# Fitting a nanobody to the toxin CcdB

The nanobody covers a surface of short strands and connecting loops on the toxin CcdB from Rhodobacterales. This surface includes a glycine-rich turn, a patch of valines, alanines and prolines, and a small helix bearing a glutamate and a glutamine.

Target sequence: MARFSLHDLPGGGRVVNLQSDFLDWADTRVVAPLVPVEQGPPPAKHLNPMITLDDGQFVLIVQSMAAVRASALGPAVGDLSDHHDAITRAVDMVFQGF

Starting nanobody: EVQLVESGGGLVQPGGSLRLSCAASGFTLSEYVNSWVRQAPGKGLEWIGTIYRKGSVFYNPSLKSLVTISRDNSKNTLYLQMNSLRAEDTATYYCAAFKLLGFIIYDPDAGYWGQGTTVTVSS

Co-folded model of the target and the binder:
């Protein structure tokens, strides 16, 4: 699976792979959840990018990132590499504050 | 005591329809994100769809034309309507409830799961 791949988890839920392809040997992946914009808290500027998918608008909750087993992600259902700069900036906000 | 109980499974002919129910007790279903998931014999779990706390529903794209998820908050019950059933829809169907971030956080024990109801599509 590639960085910024989109996955639907078996129990439901959408996640984005944040992990660099450099670490593709690892048994885990660092992911962050996508939540429908109307169902979650108001998005924080730069921290929570808005992502438009075929079935609606979602907010990436980068501060809720976690490691999951790579086998739990299944095949990618999409690719968010077009949001590279927004997602990278959001990750930087979690760890750098800027 | 927290419980999710699926019902409505059984034998159905190809092309038929079936409505499954998932009754929750011990907690309020609409305060959670609720999903339907199935497991065909010898296969892994397959996500069917998810209804969020405010009522938006998202489906597995490969199943979207065949299923409808709804929730009756007054009865604390989740429903799965399935139409045009095929033999490959034979599976055990589970309902699950997760807190929004717990649903996302990847711990299978973070949510509540029912024990499942079996649907068999056969002539």
């Amino acid at each position: 699976m590639a960085r910024f791949s989109l996955h639907d988890l078996p129990g439901g839920g959408r996640v984005v792979n944040l992990q660099s392809d450099f670490l593709d040997w690892a048994d885990t992946r660092v992911v962050a959840p996508l939540v429908p914009v109307e169902q979650g808290p108001p998005p924080a500027k730069h921290l929570n990018p808005m992502i438009t998918l075929d079935d609606g608008q979602f907010v990436l909750i980068v501060q809720s990132m976690a490691a999951v087993r790579a086998s739990a992600l299944g095949p990618a259902v999409g690719d968010l590499s077009d949001h590279h700069d927004a997602i990278t900036r959001a990750v930087d906000m979690v760890f750098q504050g800027f | 005591e927290v419980q999710l109980v699926e019902s409505g499974g059984g034998l159905v002919q190809p092309g038929g329809s079936l409505r499954l129910s998932c009754a929750a007790s011990g907690f309020t279903l609409s305060e959670y994100v609720n999903s339907w998931v199935r497991q065909a014999p010898g296969k892994g779990l397959e996500w069917i769809g998810t209804i969020y706390r405010k009522g938006s529903v998202f489906y597995n794209p490969s199943l979207k034309s065949l299923v409808t998820i709804s929730r009756d908050n007054s009865k604390n019950t989740l429903y799965l309507q399935m139409n045009s059933l095929r033999a490959e829809d034979t599976a055990t169907y589970y309902c699950a409830a997760f807190k929004l971030l717990g649903f996302i956080i990847y711990d299978p024990d973070a949510g509540y799961w029912g024990q499942g109801t079996t649907v068999t599509v056969s002539s």

Nothing here has been assayed: every structure and every effect on binding is a model's prediction. Residues are numbered sequentially along each chain, not by an antibody scheme.

At the start, the binder's framework residues V37, L45, W47 and W113 surround the target's turn at P10 to G12. CDR2 meets the helix at target E38 and Q39, while CDR3 lies across the strands. Each variant is made from, and compared with, the best design so far, called the incumbent.

## CDR2 and CDR3 along the helix and strands

Binder R53 hydrogen-bonds to the backbone of target Q39, binder F58 rests on the target's P36, D55 and F58, and binder G102 has no lasting contact. Would R53→T/F58→Y/G102→S hurt how this binder sticks to the target?

No, it is predicted to help, and this variant becomes the incumbent. Y58 keeps the old ring's partners and adds a hydrogen bond to target E38. T53 only grazes target Q39, S102 stays free, and binder Y106 leaves target A66. The new hydroxyl may outweigh those losses, though its effect is not isolated.

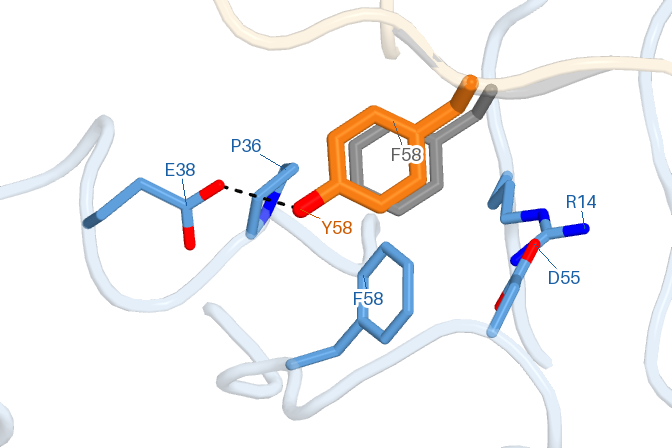
F58→Y beside target R14, P36, E38, D55 and F58, with the old side chain gray, the new one orange and target residues blue. Here and below, any dashes link polar atoms that lie close in one sampled model; the discussion ignores those that don't recur across predictions.

In CDR3, S102 has no steady partner, F103 covers target G11, G12 and G13, and I104 lies against target P33 and V35. Can S102→G/F103→H/I104→V be regarded as beneficial for engaging the target?

No, it is computed to be detrimental, and the incumbent stays. The variant cannot be placed reliably, so its contacts are unknown. One possibility is that polar histidine suits position 103 less well than a hydrocarbon side chain.

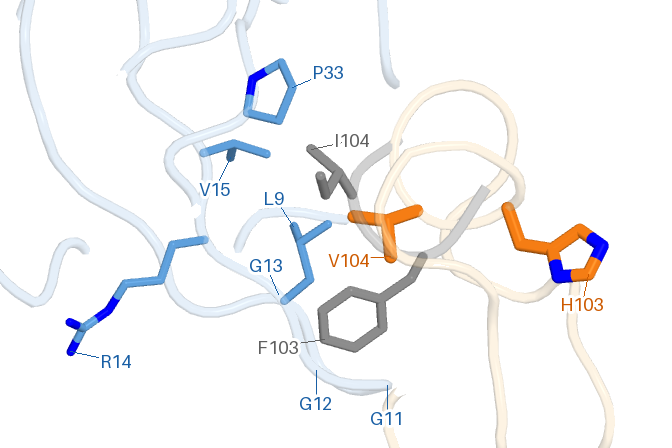
F103→H/I104→V near target G11, G12, G13, V15 and P33.

Binder G55 brushes target Q39, while binder Y58 sits on target P36, D55 and F58 and bonds to target E38. Hypothetically, would G55→Y/Y58→W make binding worse or better?

Much worse, by prediction, and both edits are dropped. No dependable pose emerges. Tryptophan may be too large for this site, or the CDR2 turn may need a backbone shape that glycine adopts easily.

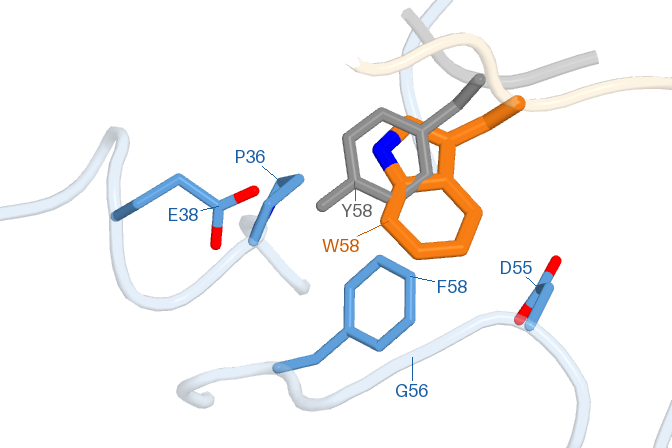
Y58→W among target P36, E38, D55 and F58.

Binder T50 lies at the fringe of target G11 and G12, and binder I105 presses on target P33 and A66. How is the thermodynamic favourability of binding affected by T50→H/I105→V?

It is predicted to fall sharply, so the incumbent stands. Without a trustworthy structure, the reasons are conjecture: histidine could crowd the glycine turn, while valine offers the strands less nonpolar surface.

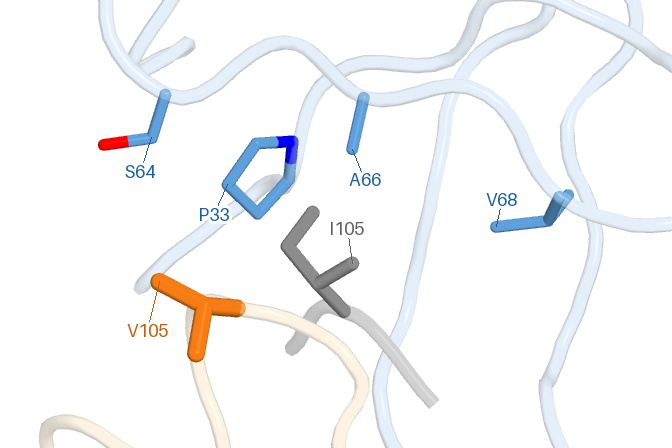
I105→V beside target P33, S64, A66 and V68.

## Around the glycine turn and the helix

Binder S35 hydrogen-bonds to the backbone of target G11, binder S56 bonds to target E38 and Q39, and binder F103 covers the glycine turn. Does S35→D/S56→D/F103→I favour or disfavour binding?

It strongly disfavours modelled binding and is discarded, with no clear pose. Aspartate normally cannot donate a hydrogen bond as serine does, and at position 56 it would bring negative charge close to target E38. Either effect could contribute.

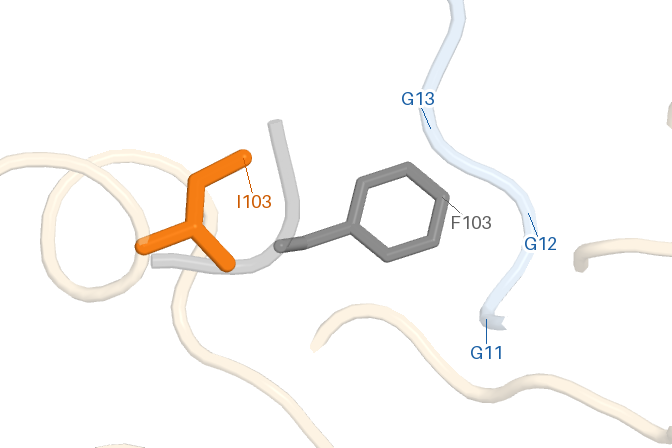
F103→I, laid onto the incumbent's pose, beside target G11, G12 and G13.

Binder S56 still bonds to target E38 and Q39, and binder F103 still lies over target G11 to G13. Is this binder improved by S56→R/F103→I?

It appears not; predicted binding worsens, and the incumbent is kept. The variant's placement is uncertain. Arginine complements glutamate in charge, but may be too long to reproduce serine's close hydrogen bonds. Because F103→I again accompanies an edit at 56, its own effect cannot be read here.

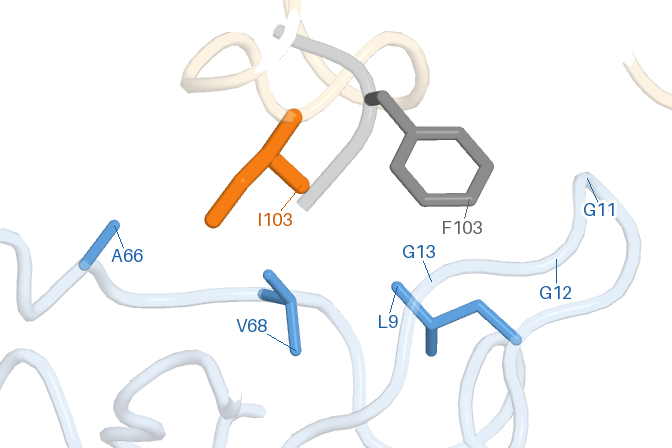
F103→I, overlaid on the incumbent's pose, with target L9, G11 to G13, A66 and V68.

Binder L100 touches target V35, and binder I104 touches target P33 and V35. Would L100→Y/I104→L hurt the binder's hold on the target?

Yes, it is predicted to hurt, and neither edit is retained. There is no reliable pose to inspect. Both replacements remain largely hydrophobic, so shape may be the trouble, such as a rigid ring where leucine fitted.

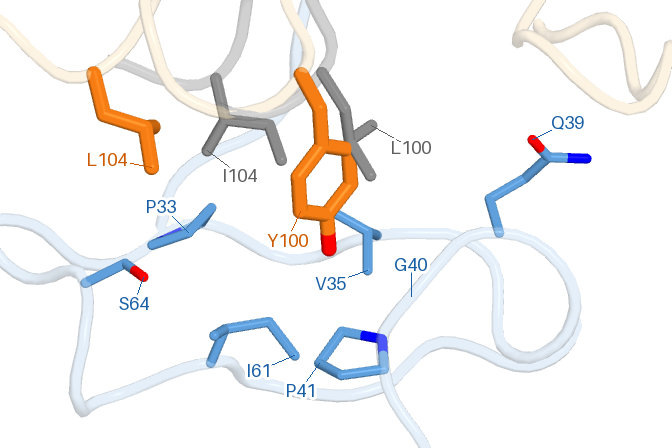
L100→Y/I104→L near target P33, V35, Q39, P41 and I61.

Binder Y52 lies on target P36 and Q39. Binder K54 bonds to the backbone of target E38, leans on target Q39 and bonds to it through its own backbone. Binder Y106 touches target L9. Can Y52→S/K54→T/Y106→L be considered beneficial?

No, it is expected to be highly detrimental, and it is set aside. No convincing complex is found. Shortening both CDR2 side chains plausibly loosens the grip on the helix, although the share due to Y106→L is unknown.

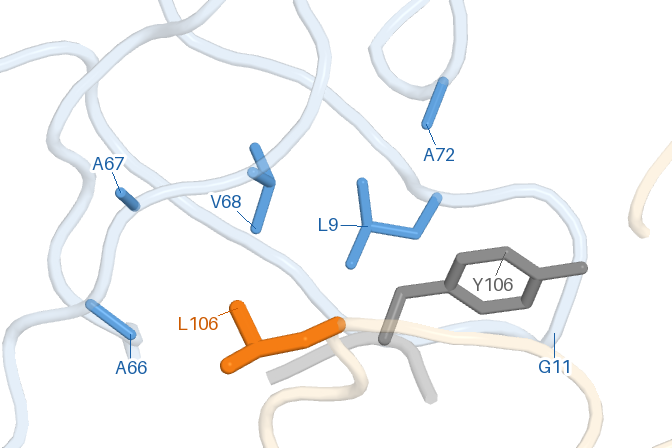
Y106→L, placed on the incumbent's pose, near target L9, A66, V68 and A72.

Binder T50 skims target G11 and G12, binder Y59 has no regular partner, and binder L101 just reaches target S64. Would T50→N/Y59→I/L101→T make binding worse or better?

Far worse in the model, leaving the incumbent unchanged. The pose is unresolved, and the sparse original contacts do not explain so large a loss. These residues may help shape the binder's own loops.

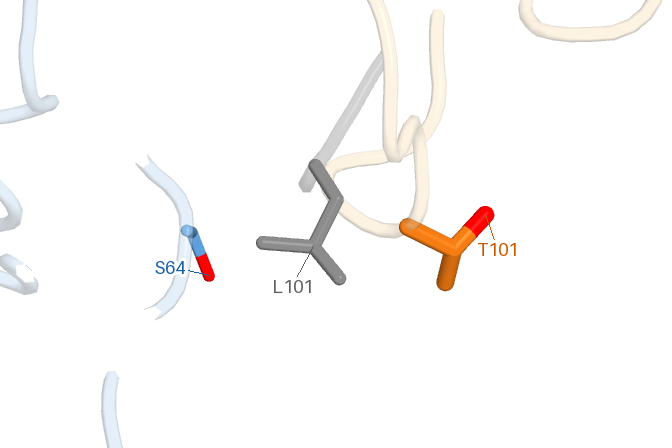
L101→T, superimposed on the incumbent's pose, beside target S64.

Binder Y52 rests against target P36 and Q39, and binder S56 bonds to target E38 and Q39. How does Y52→L/S56→I affect the favourability of binding?

The computed favourability goes down, and the variant is rejected without a settled pose. Both edits remove hydroxyls and one removes a flat ring, so the polar helix is probably poorly served by this pair of aliphatic side chains.

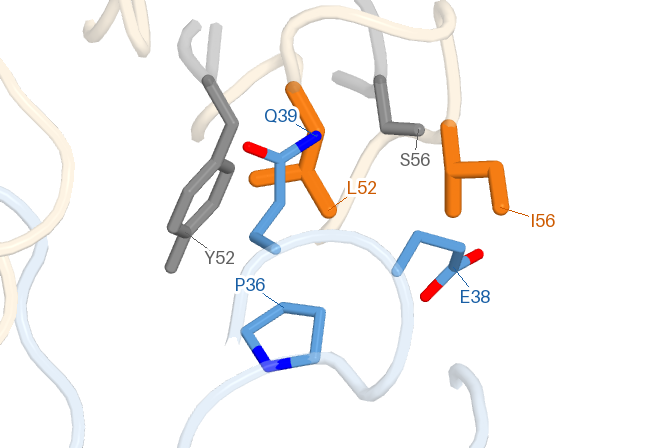
Y52→L/S56→I facing target P36, E38 and Q39.

## The strand surfaces and their edges

Binder Y58 contacts target P36, D55 and F58 and bonds to target E38, while binder F103 spans target G11 to G13. Does Y58→I/F103→I favour or disfavour binding?

It favours predicted binding, and both edits enter the incumbent. I58 keeps target P36 and F58, and I103 keeps target G12 and G13. Binder S56 now also nestles against target Q39, and binder Y106 trades target L9 for A72. The tyrosine's hydrogen bond is evidently dispensable, though the contacts do not clearly explain the gain. The earlier losses involving F103→I more likely arose from its companion edits.

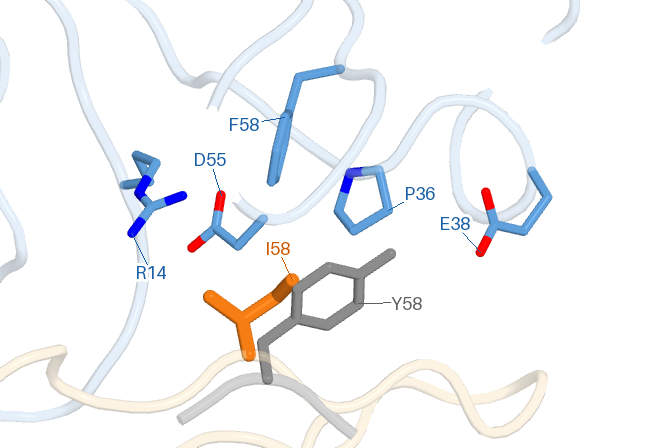
Y58→I beside target P36, E38, D55 and F58.

In the incumbent's CDR3, F98 grazes target G11, I104 lies on target P33, and Y106 lies on target A72. Is the binder improved by F98→H/I104→P/Y106→A?

It appears so: predicted binding improves, and this variant takes over. The new residues touch little, with H98 brushing target G12 and G13, P104 lacking a steady partner, and A106 skimming target A66 to V68.

The pose shifts, however. Binder V37, L100 and L101 gain target P10, Q39 and P41 respectively. Binder S35 loses its bond to target G11, and binder W47 and I103 leave target G12. Proline's stiffness and alanine's small size may let CDR3 settle differently, but no single edit can be credited.

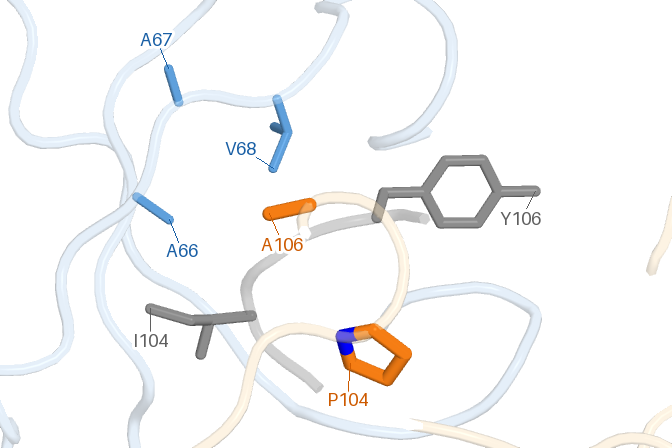
I104→P/Y106→A near target A66, A67 and V68, with the earlier binder laid onto the variant's pose.

Binder I58 now meets target D55 and F58, and binder I103 sits on target V15, V31, A32 and P33. Would I58→Y/I103→H hurt how the binder sticks?

Yes, it is predicted to hurt badly, and the incumbent holds. Y58 adds target P36, but H103 leaves the nonpolar patch to touch target L9 and bond to the backbone of target G12. Binder H98 also bonds to that backbone, while binder S56 and L100 lose their packing against target Q39. The new hydrogen bonds probably fail to repay the lost hydrophobic burial, though tyrosine may also suit this pose poorly.

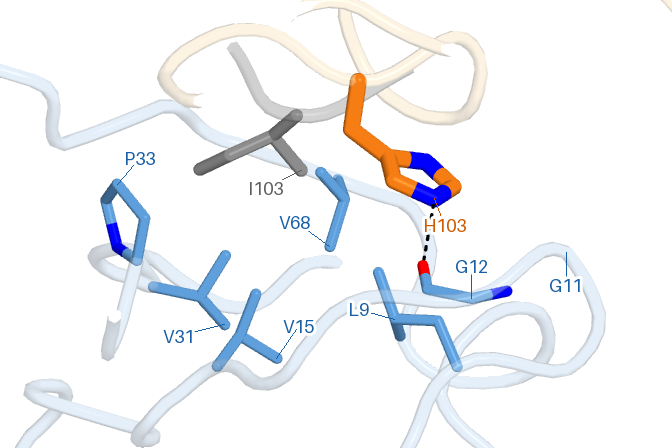
I103→H among target L9, G12, V15, V31 and P33.

Binder I58 rests on target D55 and F58, and binder A96 scarcely reaches target G11. Can I58→L/A96→T be regarded as beneficial?

Yes, it is modelled as beneficial, and both edits are carried forward. L58 keeps the same partners, and T96 hydrogen-bonds to the backbone of target G11, although binder S56 loses packing against target Q39. Glycine leaves its backbone accessible to a short polar side chain, so threonine offers a plausible explanation, but leucine may contribute too.

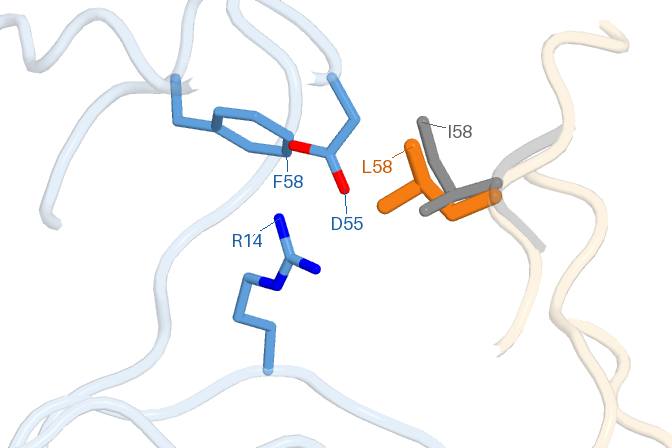
I58→L beside target R14, D55 and F58.

Binder Y52 covers target P36 and Q39, binder K54 bonds to target E38 and Q39, and binder I105 fits among target L9, V68 and A72. Would Y52→N/K54→Y/I105→P make binding worse or better?

Much worse, according to the prediction, so the edits are left behind. No credible pose is available. The variant probably disturbs both the helix contact and a hydrophobic anchor, and proline may also bend CDR3 unfavourably here.

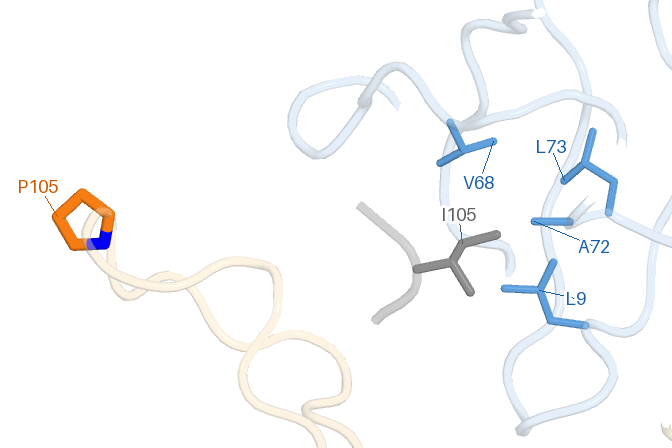
I105→P, set on the incumbent's pose, near target L9, V68, A72 and L73.

Binder I105 contacts target L9, V68 and A72, binder A106 lightly touches target A66 to V68, and binder P108 has no stable contact. How is the favourability of binding affected by I105→G/A106→S/P108→R?

It is predicted to go down, and the incumbent remains. G105 merely brushes target V68, while S106 and R108 engage the target as little as their predecessors. Losing isoleucine's nonpolar packing is the likeliest cause, perhaps alongside a floppier loop.

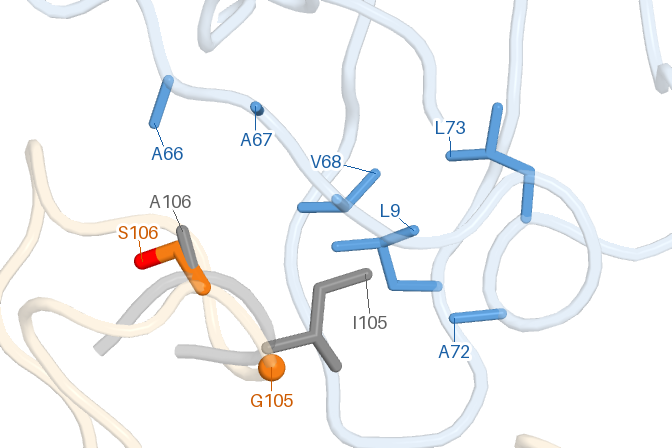
I105→G/A106→S near target L9, A66, V68 and A72.

## The whole interface

The best design is the variant made by I58→L/A96→T. Relative to the start it carries R53→T/F58→L/A96→T/F98→H/G102→S/F103→I/I104→P/Y106→A. Its predicted binding is far better than the start's, with moderate confidence in the modelled interface.

Final nanobody: EVQLVESGGGLVQPGGSLRLSCAASGFTLSEYVNSWVRQAPGKGLEWIGTIYTKGSVLYNPSLKSLVTISRDNSKNTLYLQMNSLRAEDTATYYCTAHKLLSIPIADPDAGYWGQGTTVTVSS

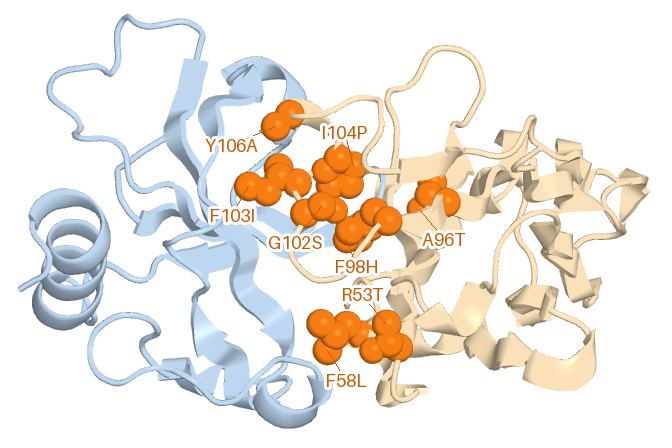
The final complex, with the target pale blue, the binder pale orange and side chains that differ from the start as orange spheres.

Because every variant combines edits, preferences at single positions are inferences. On the target's strands, the predictions favour aliphatic side chains from CDR3: I103 on target V15, V31, A32 and P33, I105 among target L9, V68 and A72, and L100 and L101 around target V35. Binder positions 104 and 106 need no bulk, and accept proline and alanine together.

At the glycine turn, they favour a nonpolar cradle of binder V37, L45, W47 and W113, with a small hydrogen-bonding residue such as T96 reaching the target's backbone. At the helix, they favour keeping the binder's aromatic Y52, K54 and small polar S56, joined by T53 bonding to target Q39. Nearby, a medium aliphatic residue at binder position 58 suits target F58.

The predictions argue against variants that put histidine at binder position 103, trim 105, remove the ring at 52, give 56 a charged or hydrophobic side chain, or enlarge 50 or 55. Extra hydrogen bonds appear worth having only where the nonpolar anchors stay in place.